The site on Helicobacter ribosomal silencing factor RsfS posed a mixed chemical problem. Aromatic and aliphatic side chains lay close to acidic ones across a surface of loops, strands and helix, so a binder had to cover nonpolar groups without stranding carboxylates away from water or a polar partner.

Target sequence: MQNNRQEIIHFIQQLLEDKKGENIEIFDLKDTDYFVDYVMIATAFVDKHALALLDTLKKELKQKGESFFNIDDENPDWIVADLGDIIVHIFTENQRKKFNLEEFLSKIAMQQRLES

Starting nanobody (VHH) sequence: QVQLVESGGGVVQPGRSLRLSCAASGFTSGILYMGWYRQAPGKQRELVARIRRSNGFTNYADSVKGRFTISRDNSKNTMYLQMNSLKPEDTAVYYCAALALNEEENPEMYWGQGTQVTVSS

Predicted starting complex, target first:
């Protein structure tokens, strides 16, 4: 079943919220120089919670005909799950602050709009 | 110094092949992704292919699937783009790019200077 990408993004957002993921950010990067069209970022309380969020996404997305092309969960304080056009990052709070991905993506999104 | 240097561009006839190379140097922190972008005159730069450093997983733009192959030689710190069955629509400046940590350990995109690929009869 093919799905509208905005519907899948909203579905992922709802799943993360329902399972108590925090500070969910969504970046539309389609018209930018970034590697992927959409990035979603969420915070988990602890490593075990991050893995539970990931498991929920895997199960529920599969029911919609979506499977992650790649998952990097070797270090559960920062999980990267790749749907191809959407990458979901699940961080613990300290790792999210340290890496500061959302500030970088905000600059990319702002820069492309000003230069277009 | 962080540096990405492309090579292998040129002028070829439709249906022919080219292989682009990207040599990466000076990265002291981790590289997360590498990829190839292209930009034709008057158009936006577009991603052609990407590869995740940690596991080698690849993804391609629909316009090049089945014709282009991204690969990496970790021993030489070099990335390649094999471009087969070239079409005039593939004419562009091709850029190597990397998402990596900068000296402050924040993510940053790094770009090469580009190499011209021209496909014409």
């Amino acid at each position: 079943m093919q799905n509208n990408r905005q519907e899948i993004i909203h579905f992922i957002q709802q799943l993360l919220e329902d399972k108590k993921g925090e500070n969910i950010e969504i970046f539309d990067l389609k018209d930018t120089d970034y590697f992927v069209d959409y990035v979603m970022i969420a915070t988990a309380f602890v490593d075990k919670h991050a893995l539970a969020l990931l498991d929920t996404l895997k199960k529920e997305l599969k029911q919609k005909g979506e499977s992650f092309f790649n998952i990097d969960d070797e270090n559960p304080d920062w999980i990267v799950a790749d749907l191809g056009d959407i990458i979901v990052h699940i961080f613990t709070e300290n790792q999210r602050k340290k890496f500061n991905l959302e500030e970088f993506l905000s600059k990319i999104a702002m820069q492309q709009r000003l230069e277009s | 110094q962080v540096q990405l240097v492309e090579s292998g561009g040129g002028v070829v006839q439709p249906g022919r092949s080219l292989r682009l190379s990207c040599a990466a140097s000076g990265f002291t922190s981790g590289i997360l992704y590498m990829g190839w972008y292209r930009q034709a005159p008057g158009k936006q730069r577009e991603l052609v292919a990407r590869i995740r450093r940690s596991n080698g997983f690849t993804n391609y733009a629909d316009s090049v699937k089945g014709r282009f192959t991204i690969s990496r030689d970790n021993s030489k710190n070099t990335m390649y783009l094999q471009m087969n069955s070239l079409k005039p629509e593939d004419t562009a400046v091709y850029y190597c790019a990397a998402l990596a940590l900068n000296e402050e350990e924040n993510p940053e995109m790094y770009w090469g200077q580009g190499t011209q690929v021209t496909v014409s009869s």

All structures and binding effects described here were predicted by computation, and none was measured experimentally. Each design carried one edit to the parent sequence, meaning the best-ranked sequence up to that point. Residues are numbered sequentially along each chain, without an antibody numbering scheme.

## Design 1: E108W

E108W placed a bulky indole in CDR3, where the binder's Glu108 had only grazed target Phe104. In terms of predicted binding, the edit was a step backward from the parent sequence, which was retained. The variant could not be placed reliably on the target, so its contacts offered no explanation.

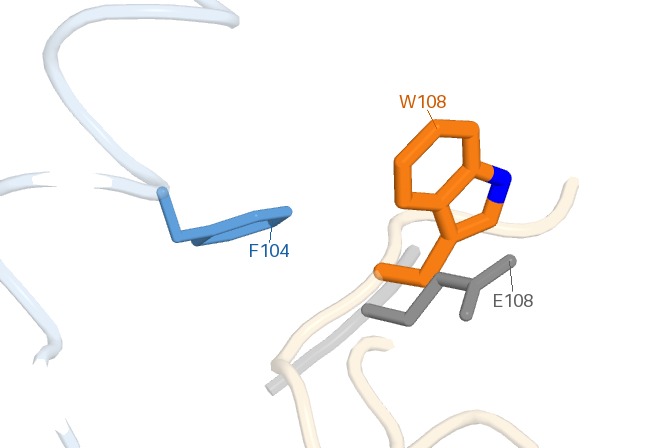
E108W beside target Phe104, with the old side chain in gray, the new one in orange and the target in blue. These views use one predicted model apiece and draw its polar contacts as dashes; the discussion ignores those that don't recur across predictions.

## Design 2: E105G

E105G removed the side chain of CDR3 Glu105, which had made marginal contact with target Lys98 and Phe99. After the edit, the binder was predicted to bind more loosely, and Glu105 was kept. The modelled pose was uncertain. Glycine may have made the loop too flexible or cost a weak attraction to target Lys98.

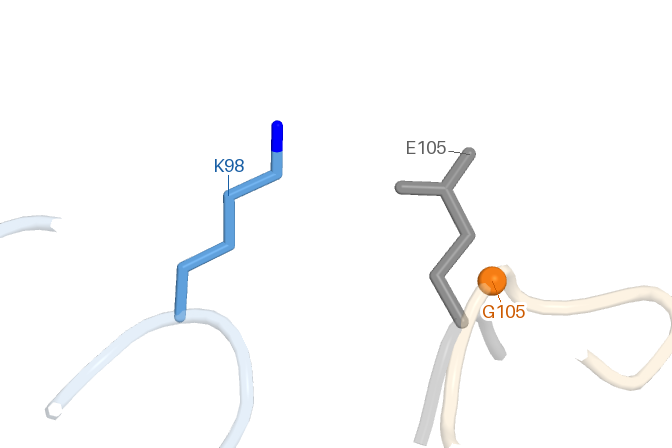
E105G near target Lys98, with the variant laid onto the parent's pose.

## Design 3: Y33W

Y33W enlarged the aromatic ring of CDR1 Tyr33, which had rested against target Phe35. The variant behaved in the predictions as an improved binder and became the parent sequence. Trp33 kept the Phe35 contact and also reached target Val80, while binder Arg52 lost its packing against target Asp72 but kept the salt bridge. The larger ring probably covered more of the nonpolar surface between the target's loop and strand.

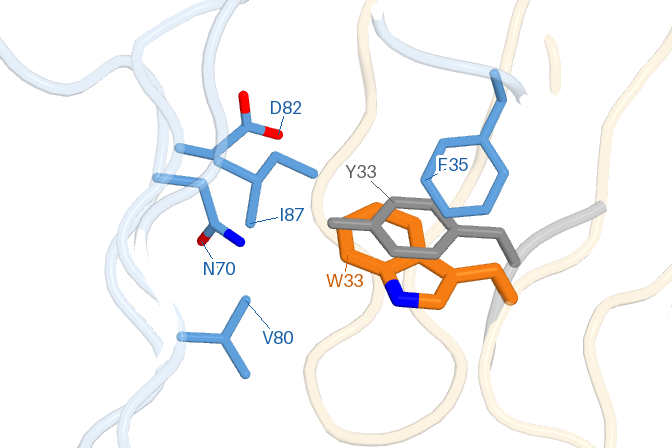
Y33W among target Phe35, Asn70, Val80, Asp82 and Ile87.

## Design 4: L99M

L99M substituted an unbranched side chain for CDR3 Leu99, which had nestled among target Tyr34, Phe35 and Phe104. With this edit, the binder was expected to be a much looser partner, and leucine stayed. No dependable pose emerged. The compact, branched leucine may have fitted this aromatic cluster in a way that the more flexible methionine could not, although both are hydrophobic.

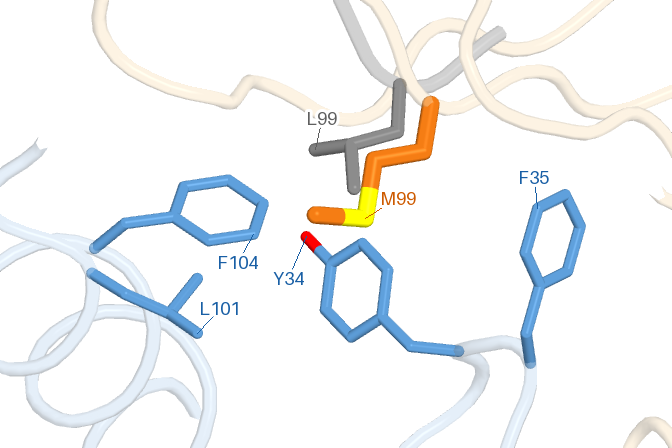
L99M with target Tyr34, Phe35, Leu101 and Phe104.

## Design 5: R52L

R52L removed the charge of CDR2 Arg52, which had formed a salt bridge with target Asp72 and lain against Val80. For computed binding, this was a setback relative to the parent sequence, and the edit was dropped. Leu52 made no persistent contact with the target. It could not pair with the carboxylate and was apparently too short to preserve the nonpolar contact.

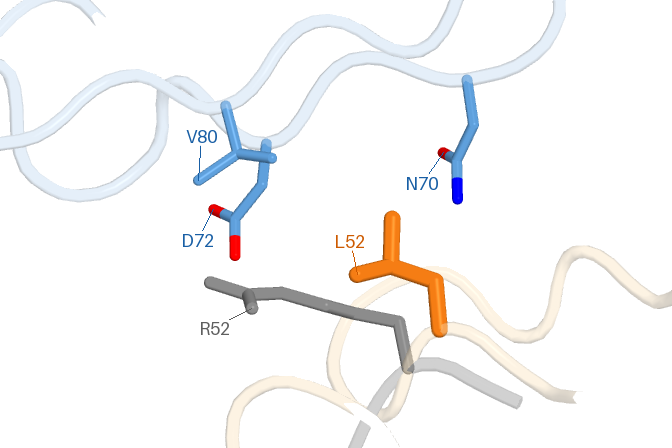
R52L near target Asn70, Asp72 and Val80.

## Design 6: R50G

R50G deleted the side chain of CDR2 Arg50, which had packed against target Phe35, formed a salt bridge with Asp82 and donated a hydrogen bond to the Gly84 backbone. After the edit, predicted binding was far weaker, so the parent sequence stood. The variant had no reliable pose, plausibly because nonpolar packing and polar anchoring had been removed together.

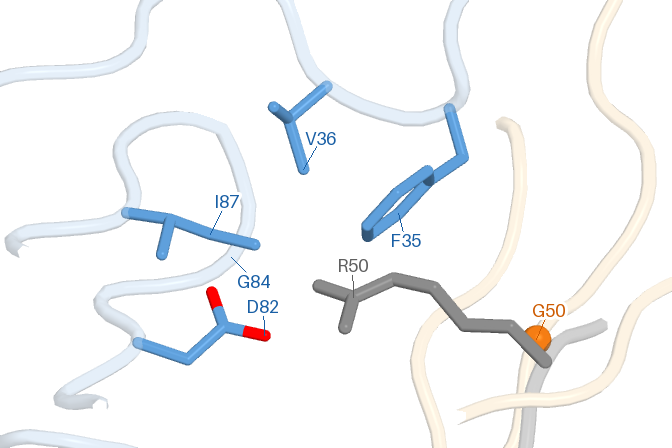
R50G with target Phe35, Val36, Asp82, Gly84 and Ile87.

## Design 7: R52K

R52K exchanged one basic residue for another where binder Arg52 had met target Asp72 and Val80. The variant was modelled as a severely compromised binder and was set aside. Its placement on the target was uncertain. Positive charge alone seemed insufficient, suggesting a need for arginine's reach and flat guanidinium group, although the contacts did not explain why lysine fared worse than leucine.

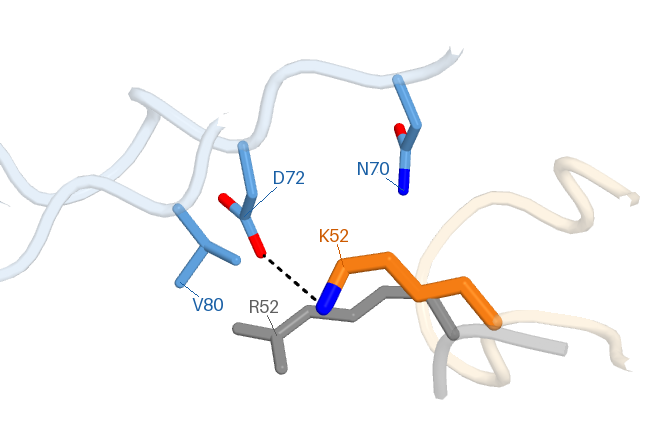
R52K near target Asn70, Asp72 and Val80.

## Design 8: R50A

R50A left a methyl group where binder Arg50 had engaged target Phe35, Asp82 and Gly84. The target was predicted to find this variant a far looser partner, and arginine was retained. As with glycine, no trustworthy pose was obtained. Because alanine lacks glycine's unusual backbone freedom, the missing arginine side chain was the likelier cause of both results.

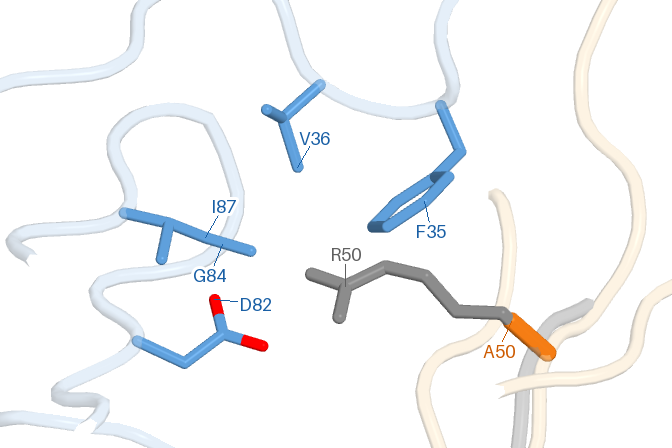
R50A laid onto the parent's pose, with target Phe35, Val36, Asp82, Gly84 and Ile87.

## Design 9: F57T

F57T put a small polar residue in place of CDR2 Phe57, which had lain on the target strand at Phe69 and Asn70. In predicted binding, the design fell behind the parent sequence and was not carried forward. Thr57 still touched Asn70 but no longer reached Phe69, suggesting that it covered too little of the strand.

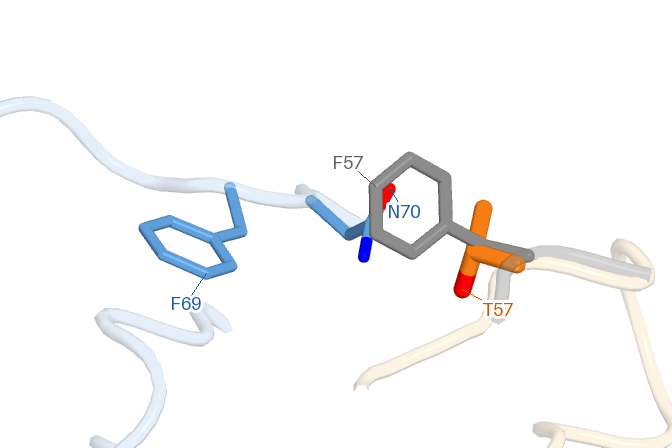
F57T beside target Phe69 and Asn70.

## Design 10: G56S

G56S added a small side chain at CDR2 Gly56, which had made no lasting target contact. After the edit, the binder was predicted to bind more tightly, and G56S joined Y33W in the parent sequence.

Ser56 itself only brushed target Asn70, but its surroundings changed. Binder Arg50 gained a hydrogen bond to the target's Phe35 backbone, Arg53 a salt bridge with target Asp72, and Phe57 contact with target Ile71. Hydrogen bonds from binder Ser54 to target Asp72 and from binder Asn55 to target Asn70 disappeared. The benefit was probably indirect, with serine favoring a different seating of CDR2.

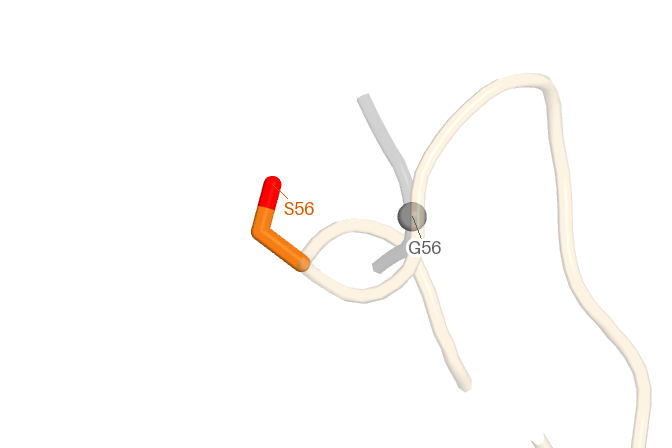
G56S in the binder, with no target residue close enough to be drawn.

## Design 11: F57Y

F57Y added a hydroxyl to binder Phe57, whose ring now lay against target Asn70, Ile71, Asp72 and Asp82. The variant behaved computationally as a weaker binder, and phenylalanine was kept. Tyr57 contacted target Phe69 and Asn70, while binder Arg53 lost its bridge to target Asp72 and Thr58 its backbone hydrogen bond to target Asn70. CDR3 gained contacts with target Lys98 and Leu101, apparently without compensating. The hydroxyl may have displaced the ring and unsettled CDR2.

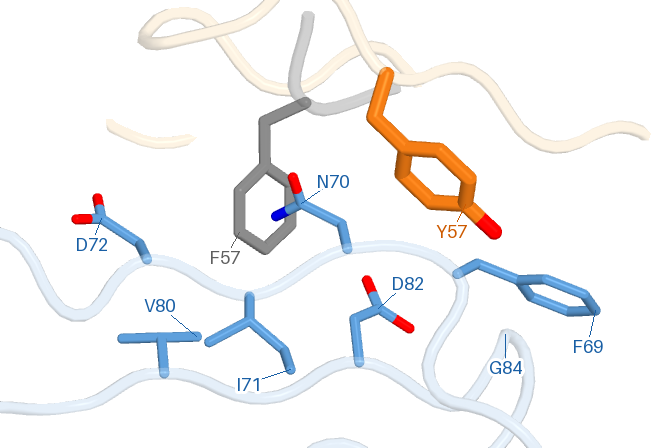
F57Y with target Phe69, Asn70, Ile71, Asp72 and Asp82.

## Design 12: P107F

P107F introduced an aromatic ring at CDR3 Pro107, which had contacted the target's helical residues Phe99 and Phe104. With this edit, the binder was expected to be a much tighter partner, and the design became the parent sequence. Phe107 kept those contacts and added target Leu101, while binder Leu32 shifted from target Phe99 to that same leucine. The larger side chain probably filled this hydrophobic patch more completely, though release of proline's backbone constraint may also have helped.

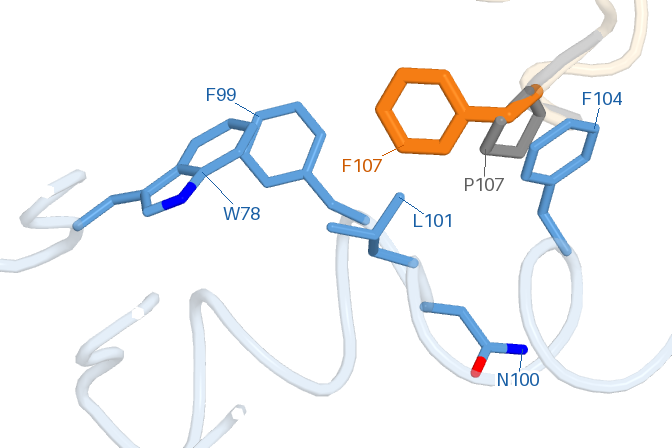
P107F among target Trp78, Phe99, Asn100, Leu101 and Phe104.

## Design 13: R50Y

R50Y substituted a large neutral residue for binder Arg50, which had packed against target Phe35, bridged to Asp82 and hydrogen-bonded to the Phe35 and Gly84 backbones. In terms of predicted binding, it was a long step backward, leaving the parent sequence unchanged. Tyr50 contacted target Phe35 and Val36 and hydrogen-bonded to Asp82, but the salt bridge and backbone bonds were gone. Taken with the glycine and alanine results, this suggested that bulk could not replace arginine's charge and hydrogen-bond donors.

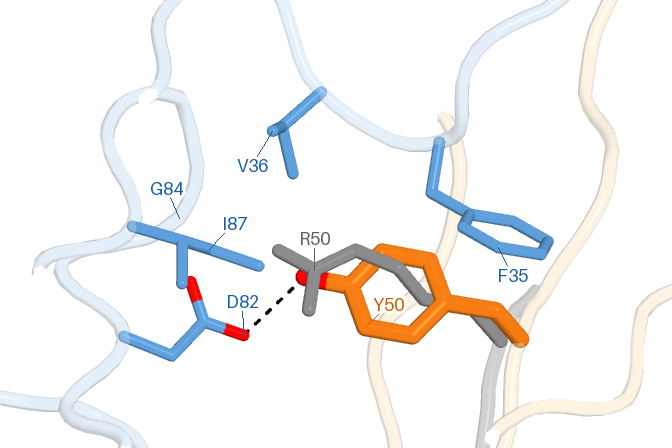
R50Y with target Phe35, Val36, Asp82, Gly84 and Ile87.

## Design 14: R53S

R53S shortened and neutralized CDR2 Arg53, which had formed salt bridges with target Asp72 and Glu74. After the edit, modelled binding was looser, and arginine stayed. Ser53 had no stable target contact. Binder Ser54 and Asn55 regained their earlier hydrogen bonds, while Leu32 and Tyr37 lost some packing. The neutral bonds were probably a poor substitute for charge pairing at this acidic patch.

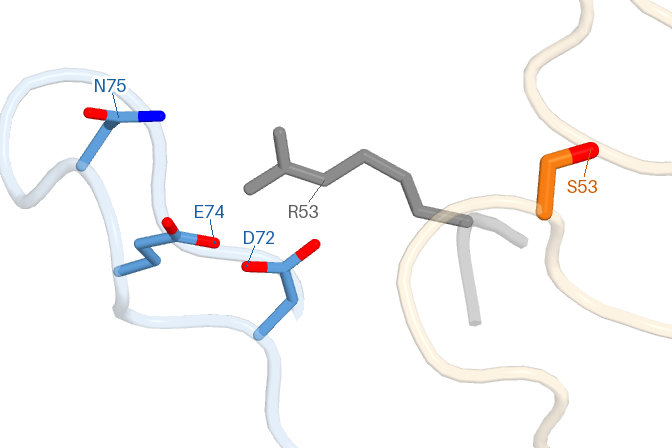
R53S near target Asp72, Glu74 and Asn75.

## Design 15: M34L

M34L introduced a branched side chain at CDR1 Met34, which had only skimmed target Phe35. The variant behaved in the predictions as a greatly impaired binder and was discarded. Leu34 touched Phe35 just as lightly, so direct contact did not explain the result. Elsewhere, binder Leu32, Trp33 and Arg53 lost contacts with target Leu101, Ile87 and Asp72, respectively, and CDR2 regained several contacts seen before G56S. This position usually faces the nanobody core, so leucine may have altered the support beneath the loops.

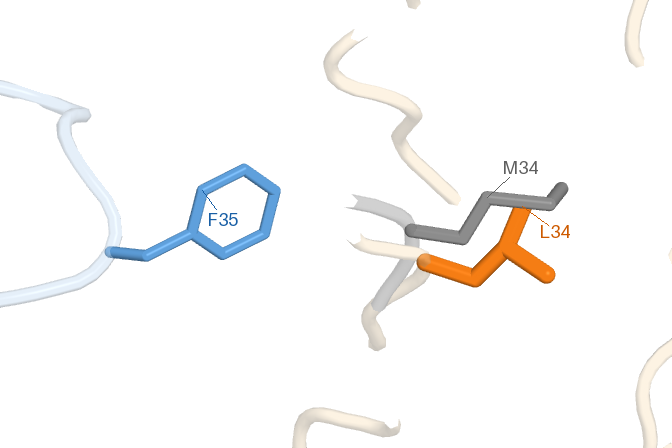
M34L near target Phe35.

## Design 16: F57K

F57K placed a flexible, positively charged chain where binder Phe57 had covered target Asn70, Ile71, Asp72 and Asp82. The target was predicted to find this a far looser partner, and the edit was not kept. Lys57 lay against target Phe69 and Asn70 without bridging to either aspartate, and binder Arg53 lost its bridge to Asp72. Despite some contacts gained elsewhere, the strand appeared to suit a flat nonpolar ring better than another charge.

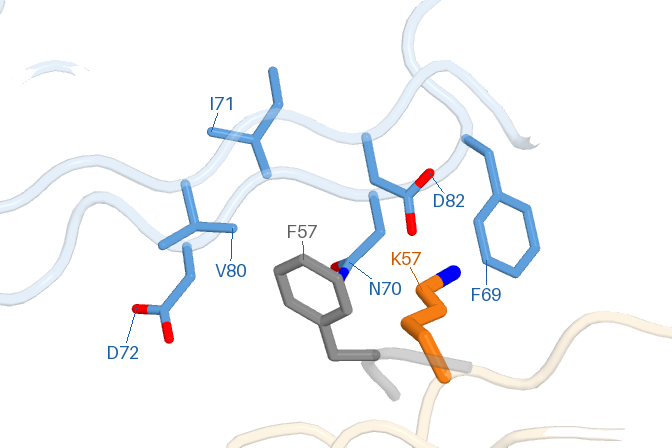
F57K with target Phe69, Asn70, Ile71, Asp72, Val80 and Asp82.

## Design 17: F57H

F57H offered a smaller, polar ring to the same target surface, from Asn70 to Asp72 and across to Asp82, that binder Phe57 had occupied. In computed binding, it was a large step down from the parent sequence, which was retained. His57 touched target Asn70 and hydrogen-bonded to the Phe69 backbone. Binder Arg53 again lost target Asp72, and Arg50 its bond to the target's Phe35 backbone. Phenylalanine's size and nonpolar character, beyond aromaticity alone, probably helped to seat CDR2.

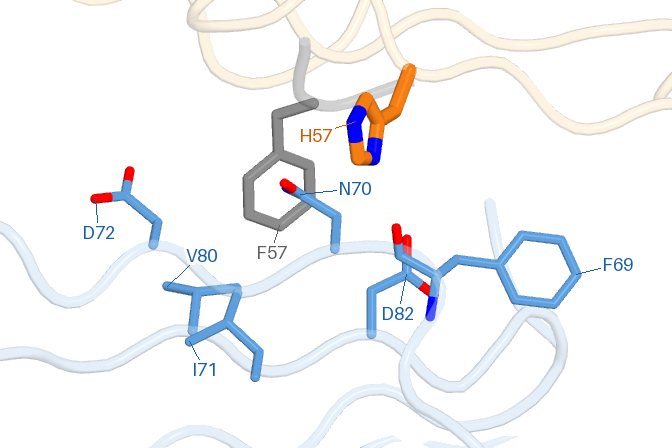
F57H with target Phe69, Asn70, Ile71, Asp72, Val80 and Asp82.

## Design 18: W33E

W33E put a carboxylate in place of binder Trp33, which by then lay against target Phe35 and Ile87. After the edit, the binder was expected to bind more weakly, and tryptophan was kept. Glu33 still contacted Phe35 but not Ile87, and binder Leu32, Arg50 and Phe57 also lost interactions. Consistent with the ranking of tryptophan over tyrosine, reduced nonpolar coverage was a likely cause, perhaps compounded by repulsion from target Asp82.

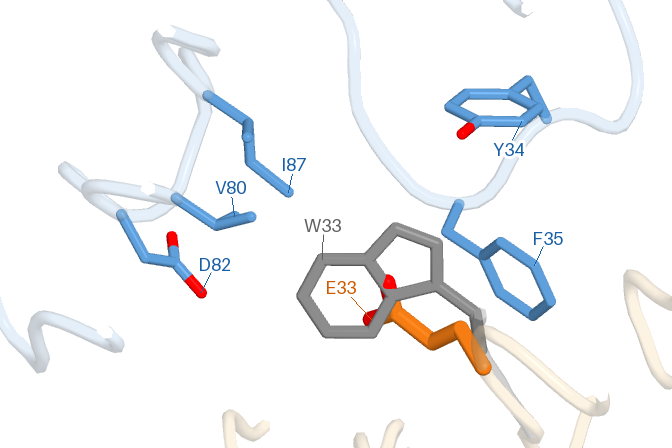
W33E among target Tyr34, Phe35, Val80, Asp82 and Ile87.

## The best design and the target's preferences

Design 12, carrying Y33W, G56S and P107F, ranked highest. It was predicted to bind far better than the starting nanobody, and its interface was modelled with confidence.

Final sequence: QVQLVESGGGVVQPGRSLRLSCAASGFTSGILWMGWYRQAPGKQRELVARIRRSNSFTNYADSVKGRFTISRDNSKNTMYLQMNSLKPEDTAVYYCAALALNEEENFEMYWGQGTQVTVSS

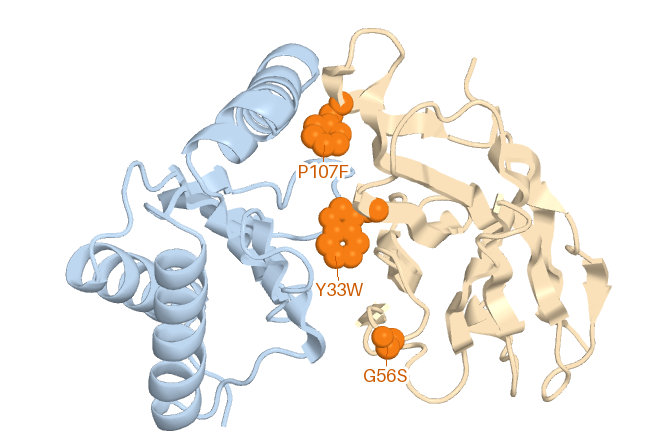
The whole final complex, with the target in pale blue, the binder in pale orange and the side chains that differ from the start as orange spheres.

The predictions favored well-fitted hydrophobic side chains over the target's nonpolar surface. Binder Trp33 spanned target Phe35 and Ile87, binder Leu99 lay against target Tyr34 and Phe104, and binder Phe107 covered target Phe99, Leu101 and Phe104. The binder's Leu32, Leu101 and Met109 extended this packing, and its framework residues Tyr37, Leu47 and Trp111 met the target loop bearing Asp33 and Phe35, although these positions were never varied.

Opposite the acidic residues, the predictions favored arginine in CDR2: Arg50 for target Asp82 and the nearby backbone, Arg52 for target Asp72, and Arg53 for target Asp72 and Glu74. They also preferred phenylalanine at binder position 57, serine over glycine at 56 and methionine over leucine at 34, the last two probably for their effects on loop placement.

The computed rankings argued against replacing those arginines, placing polar groups at binder position 57 or an acid at 33, and making the peripheral edits E105G or E108W. They also argued against assuming that similar residues were interchangeable, since R52K, L99M and M34L each brought a large predicted loss of binding.